Researcher: The site on this DUF5615 domain-containing protein from Cyanobacteriota mixes acidic side chains with nonpolar ones. How does a binder cover such a surface when stripping water from charges is so costly? We start from a 94-residue minibinder.

Target: MKFLIDEDLSPNVARHLCEKLLLDAVAVRDRGLLGVNDRQILEYAFNEDRILITANICDFEKFASEVEVHAGIVFIQEGDLLRNEQIEICIQAVGLIQQEIENDGDMINRVLYISLDGTKELKTLP

Starting binder: GLRRLARLMVGFLNRLFERAAGPKEPFDEYAERYAERLEAVESEEELERLLFEVAKRFVARNYPPDSRLARFLARQGRRRFMRFVRRAVAEELA

The two are predicted to dock like this:
């Protein structure tokens, strides 16, 4: 499974996932995608088969509802997390997704809402 | 049984493909061409193999190769695609 870390999160999240967890994760900031609109970010994630991780729920929830298929999205519910908190919540999200895949699931057309306090909800969208 | 599962999967695929800006023909009507083969399957594996091939043929017939849905189908292997379909059908029954 592969991840794209949105511009509203630190690129250190992608670096941590890659270096400490040995995952395929890239940051929007490091791929030269700053200034690219959110529809294009979602399309990029889809084209590379990457689960998007973002705190921008409002825009991406709308765009995900308008496409027939996407590769999955993680919605971080807090908008003002510190860098280390961003890393922590993304580790939790990756763990939940790994469990889903191990249980014969997937993230296609699904969104995972997650908070630092452990609150989580996996929903189908569209 | 297998007949009910096939109908649920065809129904889901019909709804999925209709979201892609209306194909030339509905998937459930296209799938009727395969009704006898769908009824003759003897296992879930056979059903999934047949439905994956039918879905690929439908998408190739009804969408440009560079369309989002065509690119999605071309990227999927049978196991990944049918896992998605199984999960979606199970959610609708829950």
């Amino acid at each position: 499974m592969k991840f794209l870390i949105d511009e509203d999160l630190s690129p250190n999240v992608a670096r941590h996932l890659c270096e400490k967890l040995l995952l395929d994760a890239v940051a929007v900031r490091d791929r030269g995608l700053l200034g690219v609109n959110d529809r294009q970010i979602l399309e990029y994630a889809f084209n590379e088969d990457r689960i998007l991780i973002t705190a921008n729920i409002c825009d991406f929830e709308k765009f995900a509802s308008e496409v027939e298929v996407h590769a999955g999205i993680v919605f971080i519910q807090e908008g003002d997390l510190l860098r280390n908190e961003q890393i922590e919540i993304c580790i939790q999200a990756v763990g939940l997704i790994q469990q889903e895949i191990e249980n014969d699931g997937d993230m296609i057309n699904r969104v995972l809402y997650i908070s630092l306090d452990g609150t989580k909800e996996l929903k189908t969208l569209p | 049984g297998l007949r009910r599962l096939a109908r649920l999967m065809v129904g889901f695929l019909n709804r999925l493909f209709e979201r892609a800006a209306g194909p030339k023909e509905p998937f459930d009507e296209y799938a009727e061409r395969y009704a006898e083969r769908l009824e003759a399957v003897e296992s879930e594996e056979e059903l999934e193999r047949l439905l994956f091939e039918v879905a690929k043929r439908f998408v190739a017939r009804n969408y440009p190769p560079d369309s989002r849905l065509a690119r999605f189908l071309a990227r999927q292997g049978r196991r990944r695609f049918m896992r998605f379909v199984r999960r979606a059908v199970a959610e609708e029954l829950a």

Modeller: All structures and binding outcomes here are computed predictions, with no measurements behind them. Each round makes replacements in the template, meaning the best design so far, and is judged against it.

Researcher: What is the expected binding outcome of L16F+M82G?

Modeller: Probably improved binding, so this becomes the template. In binder helix 1, Leu16 only grazes target Glu68, whereas Phe16 rests against target Val69, a suitable nonpolar partner for the ring. Binder position 82 has no lasting target contact before or after. The ring may explain the gain, but neither replacement is tested alone.

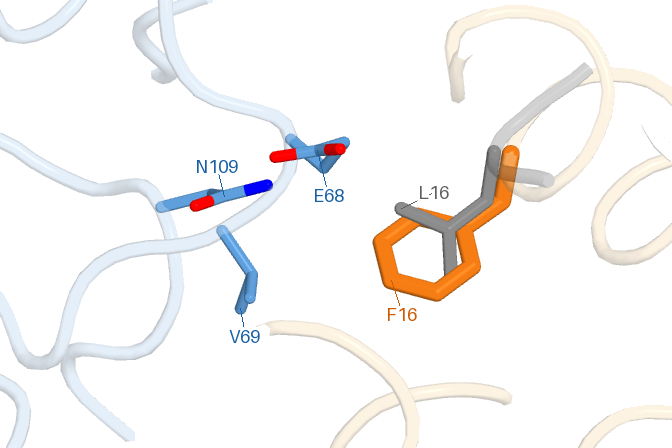
L16F near target Glu68, Val69 and Asn109, with the old side chain gray, the new one orange and target residues blue. Dashes in these pictures mark polar contacts in a single prediction; the text counts only contacts that most of the models share.

Researcher: Is R19M+R87T worth pursuing?

Modeller: Not for binding, which is predicted to stay about the same. In helix 1, binder Met19 keeps the arginine's contact with target Pro126 and adds Glu66, Val67 and Glu68. In helix 5, binder Thr87 loses a salt bridge to target Asp106 and a hydrogen bond to the Ile108 backbone, but removes a positive charge beside target Arg110. Gains and losses may cancel, and the template stays.

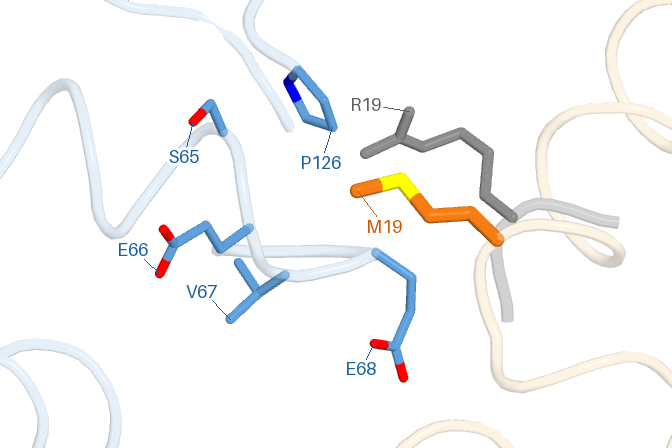
R19M beside target Ser65, Glu66, Val67, Glu68 and Pro126.

Researcher: Is R19Q worse at binding than the template?

Modeller: Yes, it is predicted to be worse. Binder Arg19 lies against target Pro126, while glutamine only brushes that residue and Glu68. Arginine's reach, or its charge near an acidic stretch, may be what is missed.

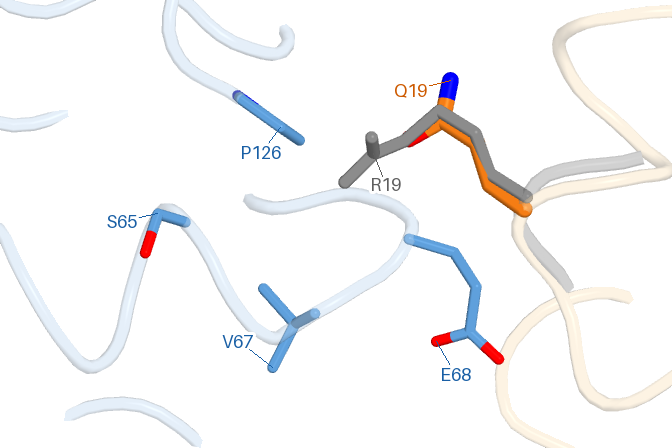
R19Q beside target Ser65, Val67, Glu68 and Pro126.

Researcher: How's binding affected by R75F?

Modeller: Negatively, in the prediction. From helix 4, binder Arg75 hydrogen-bonds to the backbone of target Phe46 and Asn47 and touches Asp49. Phenylalanine still meets Phe46 and Asn47 but cannot donate those bonds, which suggests that nonpolar contact is a poor substitute here.

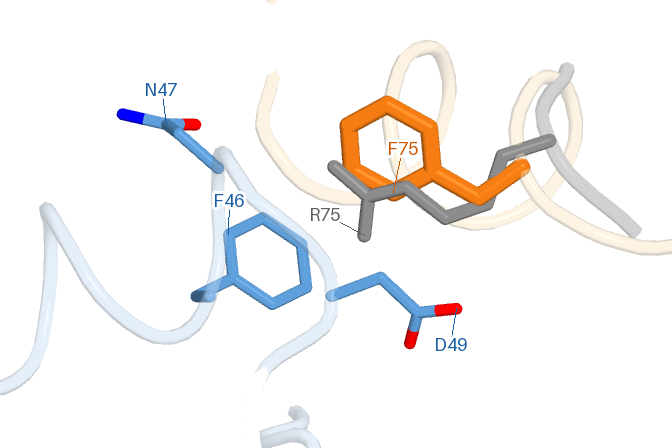
R75F with target Phe46, Asn47 and Asp49.

Researcher: True or false: compared with the template, E53R changes binding very little.

Modeller: False; predicted binding deteriorates. Binder position 53, in helix 3, has no persistent target contact with either side chain. Some contacts shift elsewhere, but they don't clearly explain the loss.

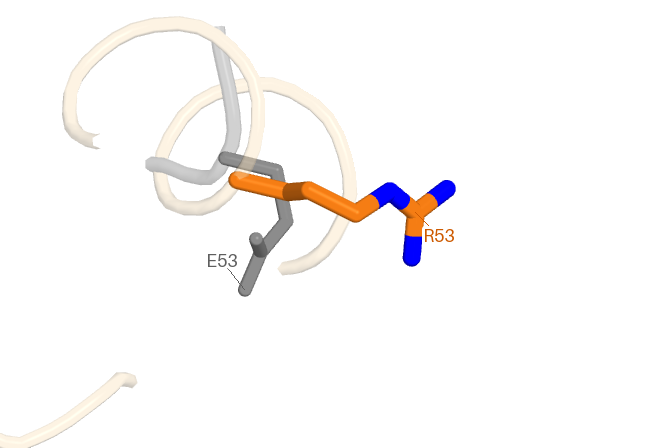
E53R, with no target residue close enough to draw.

Researcher: E91L: good idea or bad idea for binding?

Modeller: Bad idea; modelled binding drops. Binder Glu91, in helix 5, forms a salt bridge with target Arg110 and a hydrogen bond with Thr124. Leucine makes neither and hardly reaches them. This corner of an otherwise acidic site appears to favor a negative charge on the binder.

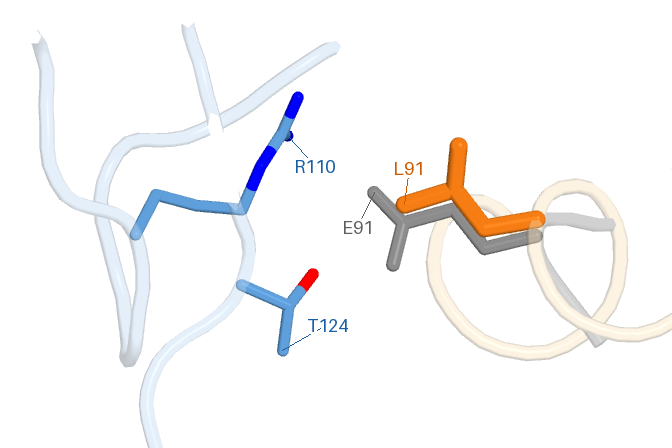
E91L with target Arg110 and Thr124.

Researcher: What outcome should we expect from F84R?

Modeller: Probably greatly diminished binding. Binder Phe84, in helix 5, sits against target Ile108. With arginine, the binder cannot be placed reliably, so there are no new contacts to interpret. A plausible cause is the cost of putting a charge against a nonpolar side chain, even with acids nearby.

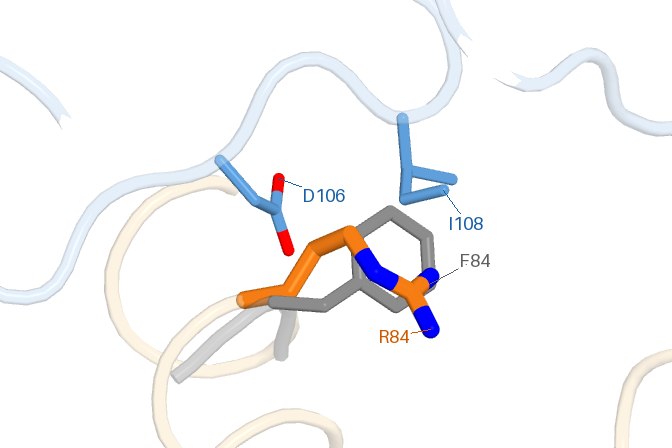
F84R with target Asp106 and Ile108.

Researcher: Is the F72Q variant worth pursuing?

Modeller: No, it is predicted to bind far worse. Binder Phe72, in helix 4, spans target Phe46, Val69 and Ile108. Glutamine keeps the first two but loses Ile108, and binder Phe16 comes away from target Val69. Binder Gln76 picks up contact with Ile108, yet polar amides seem unable to cover this hydrophobic patch as the ring does.

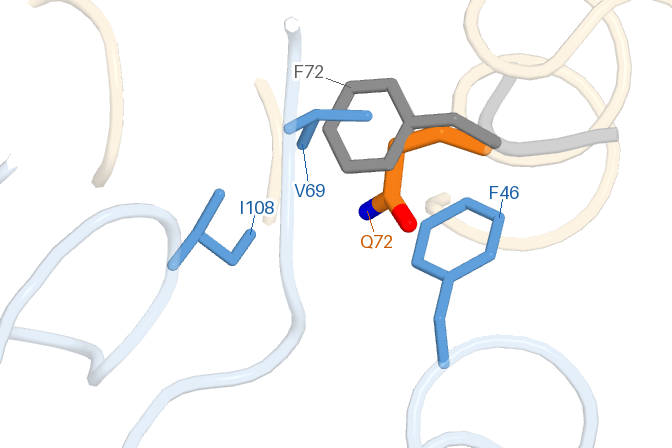
F72Q among target Phe46, Val69 and Ile108.

Researcher: Does R83K bind worse than the template?

Modeller: No, it is computed to be roughly equivalent, and the template stays. At binder position 83, in helix 5, lysine preserves both arginine's packing and its salt bridge with target Asp104. Either long, positive side chain appears to serve.

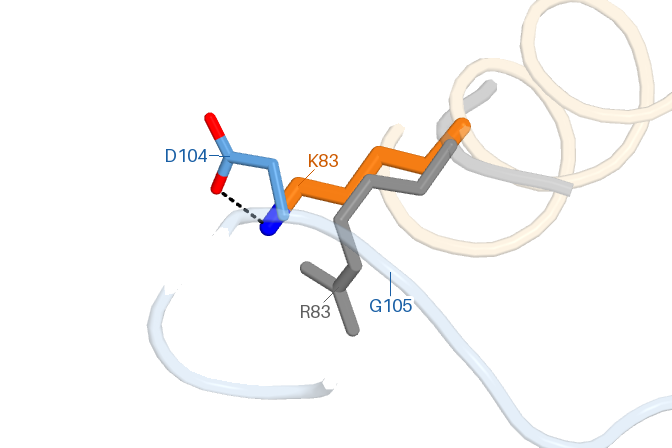
R83K beside target Asp104 and Gly105.

Researcher: How is binding affected by E18A?

Modeller: Positively, by prediction, so it joins L16F+M82G in the template. Neither glutamate nor alanine at binder position 18, in helix 1, holds a target contact. Elsewhere, binder Arg75 trades its hydrogen bond to the target Asn47 backbone for a salt bridge with Asp49, and binder Arg83 reaches target Gly105. That same trade accompanies the unfavorable E53R, so it is a weak explanation. Removing a negative charge may ease longer-range repulsion from the acidic site.

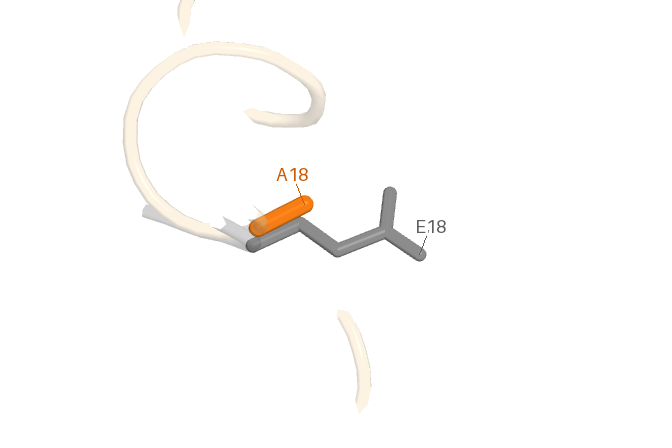
E18A, with no target residue near enough to show.

Researcher: True or false: R83H makes little difference to binding.

Modeller: False; binding is expected to weaken. Binder His83 still touches target Asp104 but loses the salt bridge, along with the Gly105 contact. Histidine is shorter and mostly neutral. Since lysine is tolerated, the position probably needs a positive charge with enough reach.

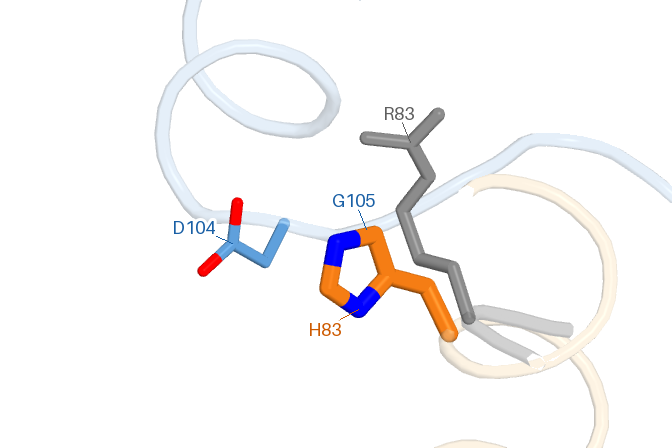
R83H beside target Asp104 and Gly105.

Researcher: Is R87V a good idea or a bad one?

Modeller: Neither, really. Predicted binding holds steady, and the template is kept. Binder Val87 touches target Gly105 and Arg110, giving up arginine's bonds to Asp106 and the Ile108 backbone. Relief of repulsion from target Arg110 may compensate, as may new salt bridges from binder Arg80 to target Asp106 and from binder Arg68 to target Glu68. A well-connected residue can still be replaceable.

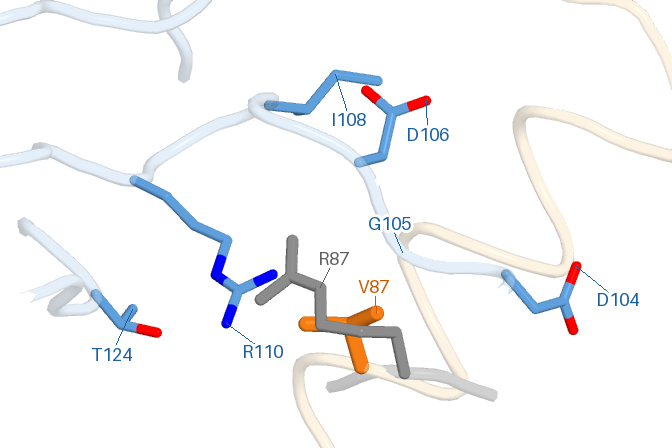
R87V with target Asp104, Gly105, Asp106, Ile108, Arg110 and Thr124.

Researcher: What is the expected outcome of A20V+R71D?

Modeller: Probably much weaker binding. In a binder loop, Val20 keeps alanine's contact with target Glu68 and adds Val67. In helix 4, binder Asp71 loses arginine's salt bridge to target Glu43 and hydrogen bond to Asn47, and only skims Phe46. Binder Arg75 also lets go of target Asp49. Reversing a charge near Glu43 is the likelier culprit, though the pair doesn't isolate it.

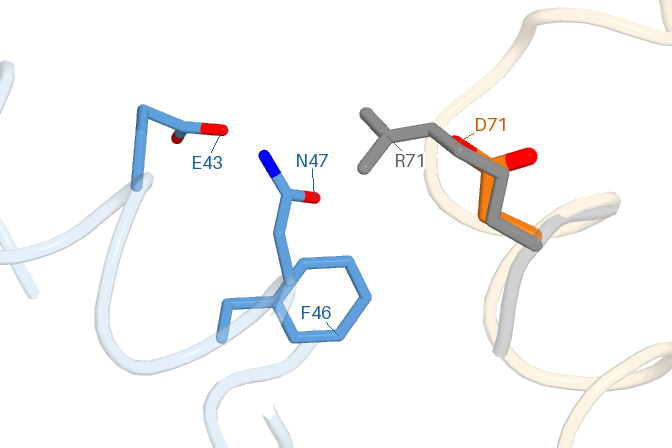
R71D with target Glu43, Phe46 and Asn47.

Researcher: Is R19F worth pursuing for binding?

Modeller: No, its predicted binding is far worse. Binder Phe19 retains target Pro126 and adds Glu66, Val67 and Glu68, so the wider contact brings no benefit. Methionine touches the same residues without a net loss, though alongside R87T and in an earlier template, so contacts alone don't explain this. Perhaps losing the charge hurts, and a rigid ring suits this acidic stretch especially poorly.

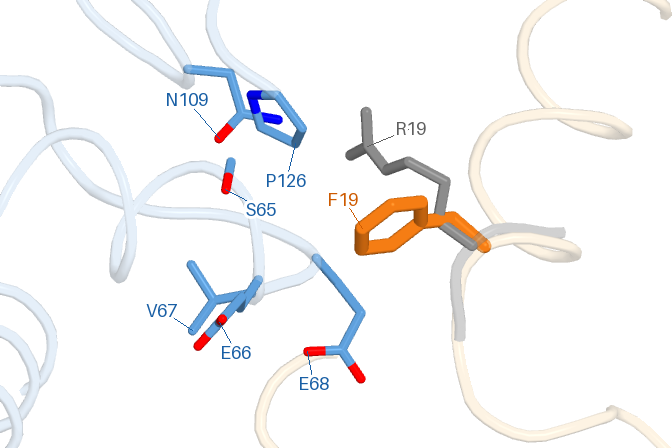
R19F with target Ser65, Glu66, Val67, Glu68, Asn109 and Pro126.

Researcher: Is R15S+R75K worse at binding than the template?

Modeller: Yes, it is modelled as worse. Binder position 15, in helix 1, makes no sustained target contact either way. Binder Lys75 still touches target Asp49 but loses the salt bridge, as well as the packing and backbone hydrogen bond with Phe46. Together with R75F, this suggests that arginine's branched hydrogen-bonding tip matters, although the charge removed by R15S could also contribute.

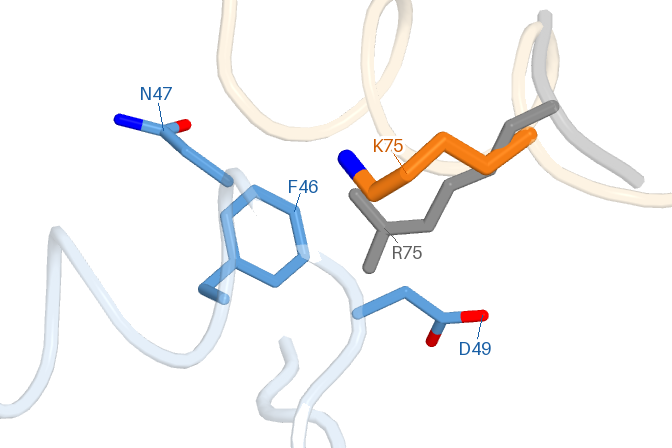
R75K with target Phe46, Asn47 and Asp49.

Researcher: How's binding affected by Y30V?

Modeller: It isn't, really, according to the prediction. Binder position 30, in helix 2, doesn't consistently engage the target as tyrosine or valine, and the replacement is not carried forward.

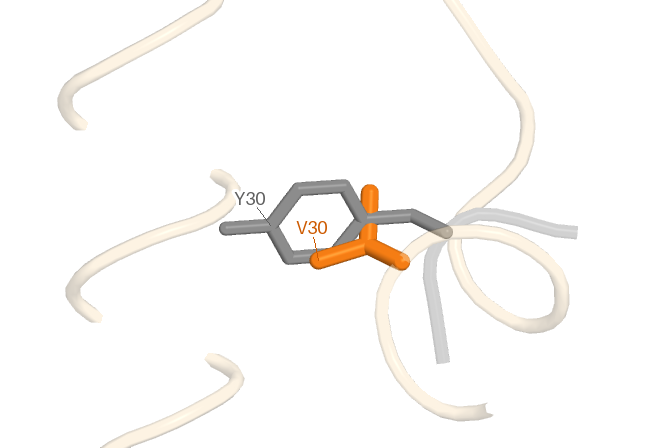
Y30V, with no target residue close enough to appear.

Researcher: Which design comes out best overall?

Modeller: The one carrying L16F+E18A+M82G. It is predicted to bind better than the starting design, and its interface is modelled with confidence.

Final binder: GLRRLARLMVGFLNRFFARAAGPKEPFDEYAERYAERLEAVESEEELERLLFEVAKRFVARNYPPDSRLARFLARQGRRRFGRFVRRAVAEELA

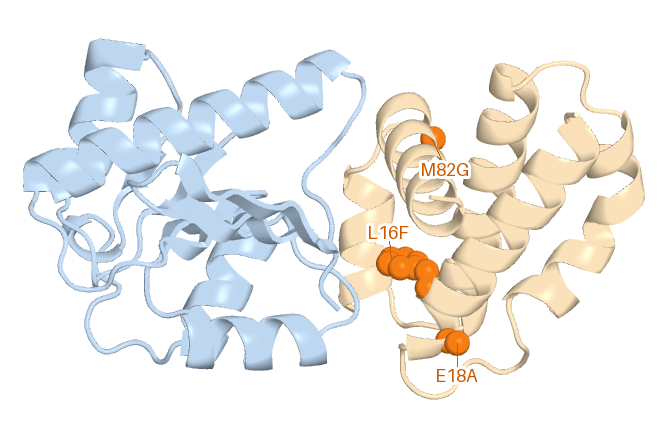
The whole final complex, with the target pale blue, the binder pale orange and the side chains changed by L16F+E18A+M82G as orange spheres.

Researcher: So what does this target want from a binder?

Modeller: The predictions favor a nonpolar center ringed by matched charges. Binder Phe72 and Phe84 cover the patch formed by target Phe46, Val69 and Ile108, and binder Phe16 may help at its edge. Around them, they favor binder Arg75 by target Phe46 and Asp49, arginine or lysine at binder position 83 facing target Asp104, and binder Glu91 facing target Arg110 and Thr124. Binder Arg19 is worth keeping, as is probably Arg71, opposite target Glu43. Binder Arg68, Arg80 and Arg86 also form salt bridges but go untested, while binder positions 30 and 87 tolerate valine.

The predictions disfavor polar or charged replacements for the central rings, and hydrophobic ones at binder positions 75 and 91 or a ring at 19. Nor do they reward positive charge everywhere: E18A helps, but E53R hurts. Charges look most useful where they reach a specific partner on the target.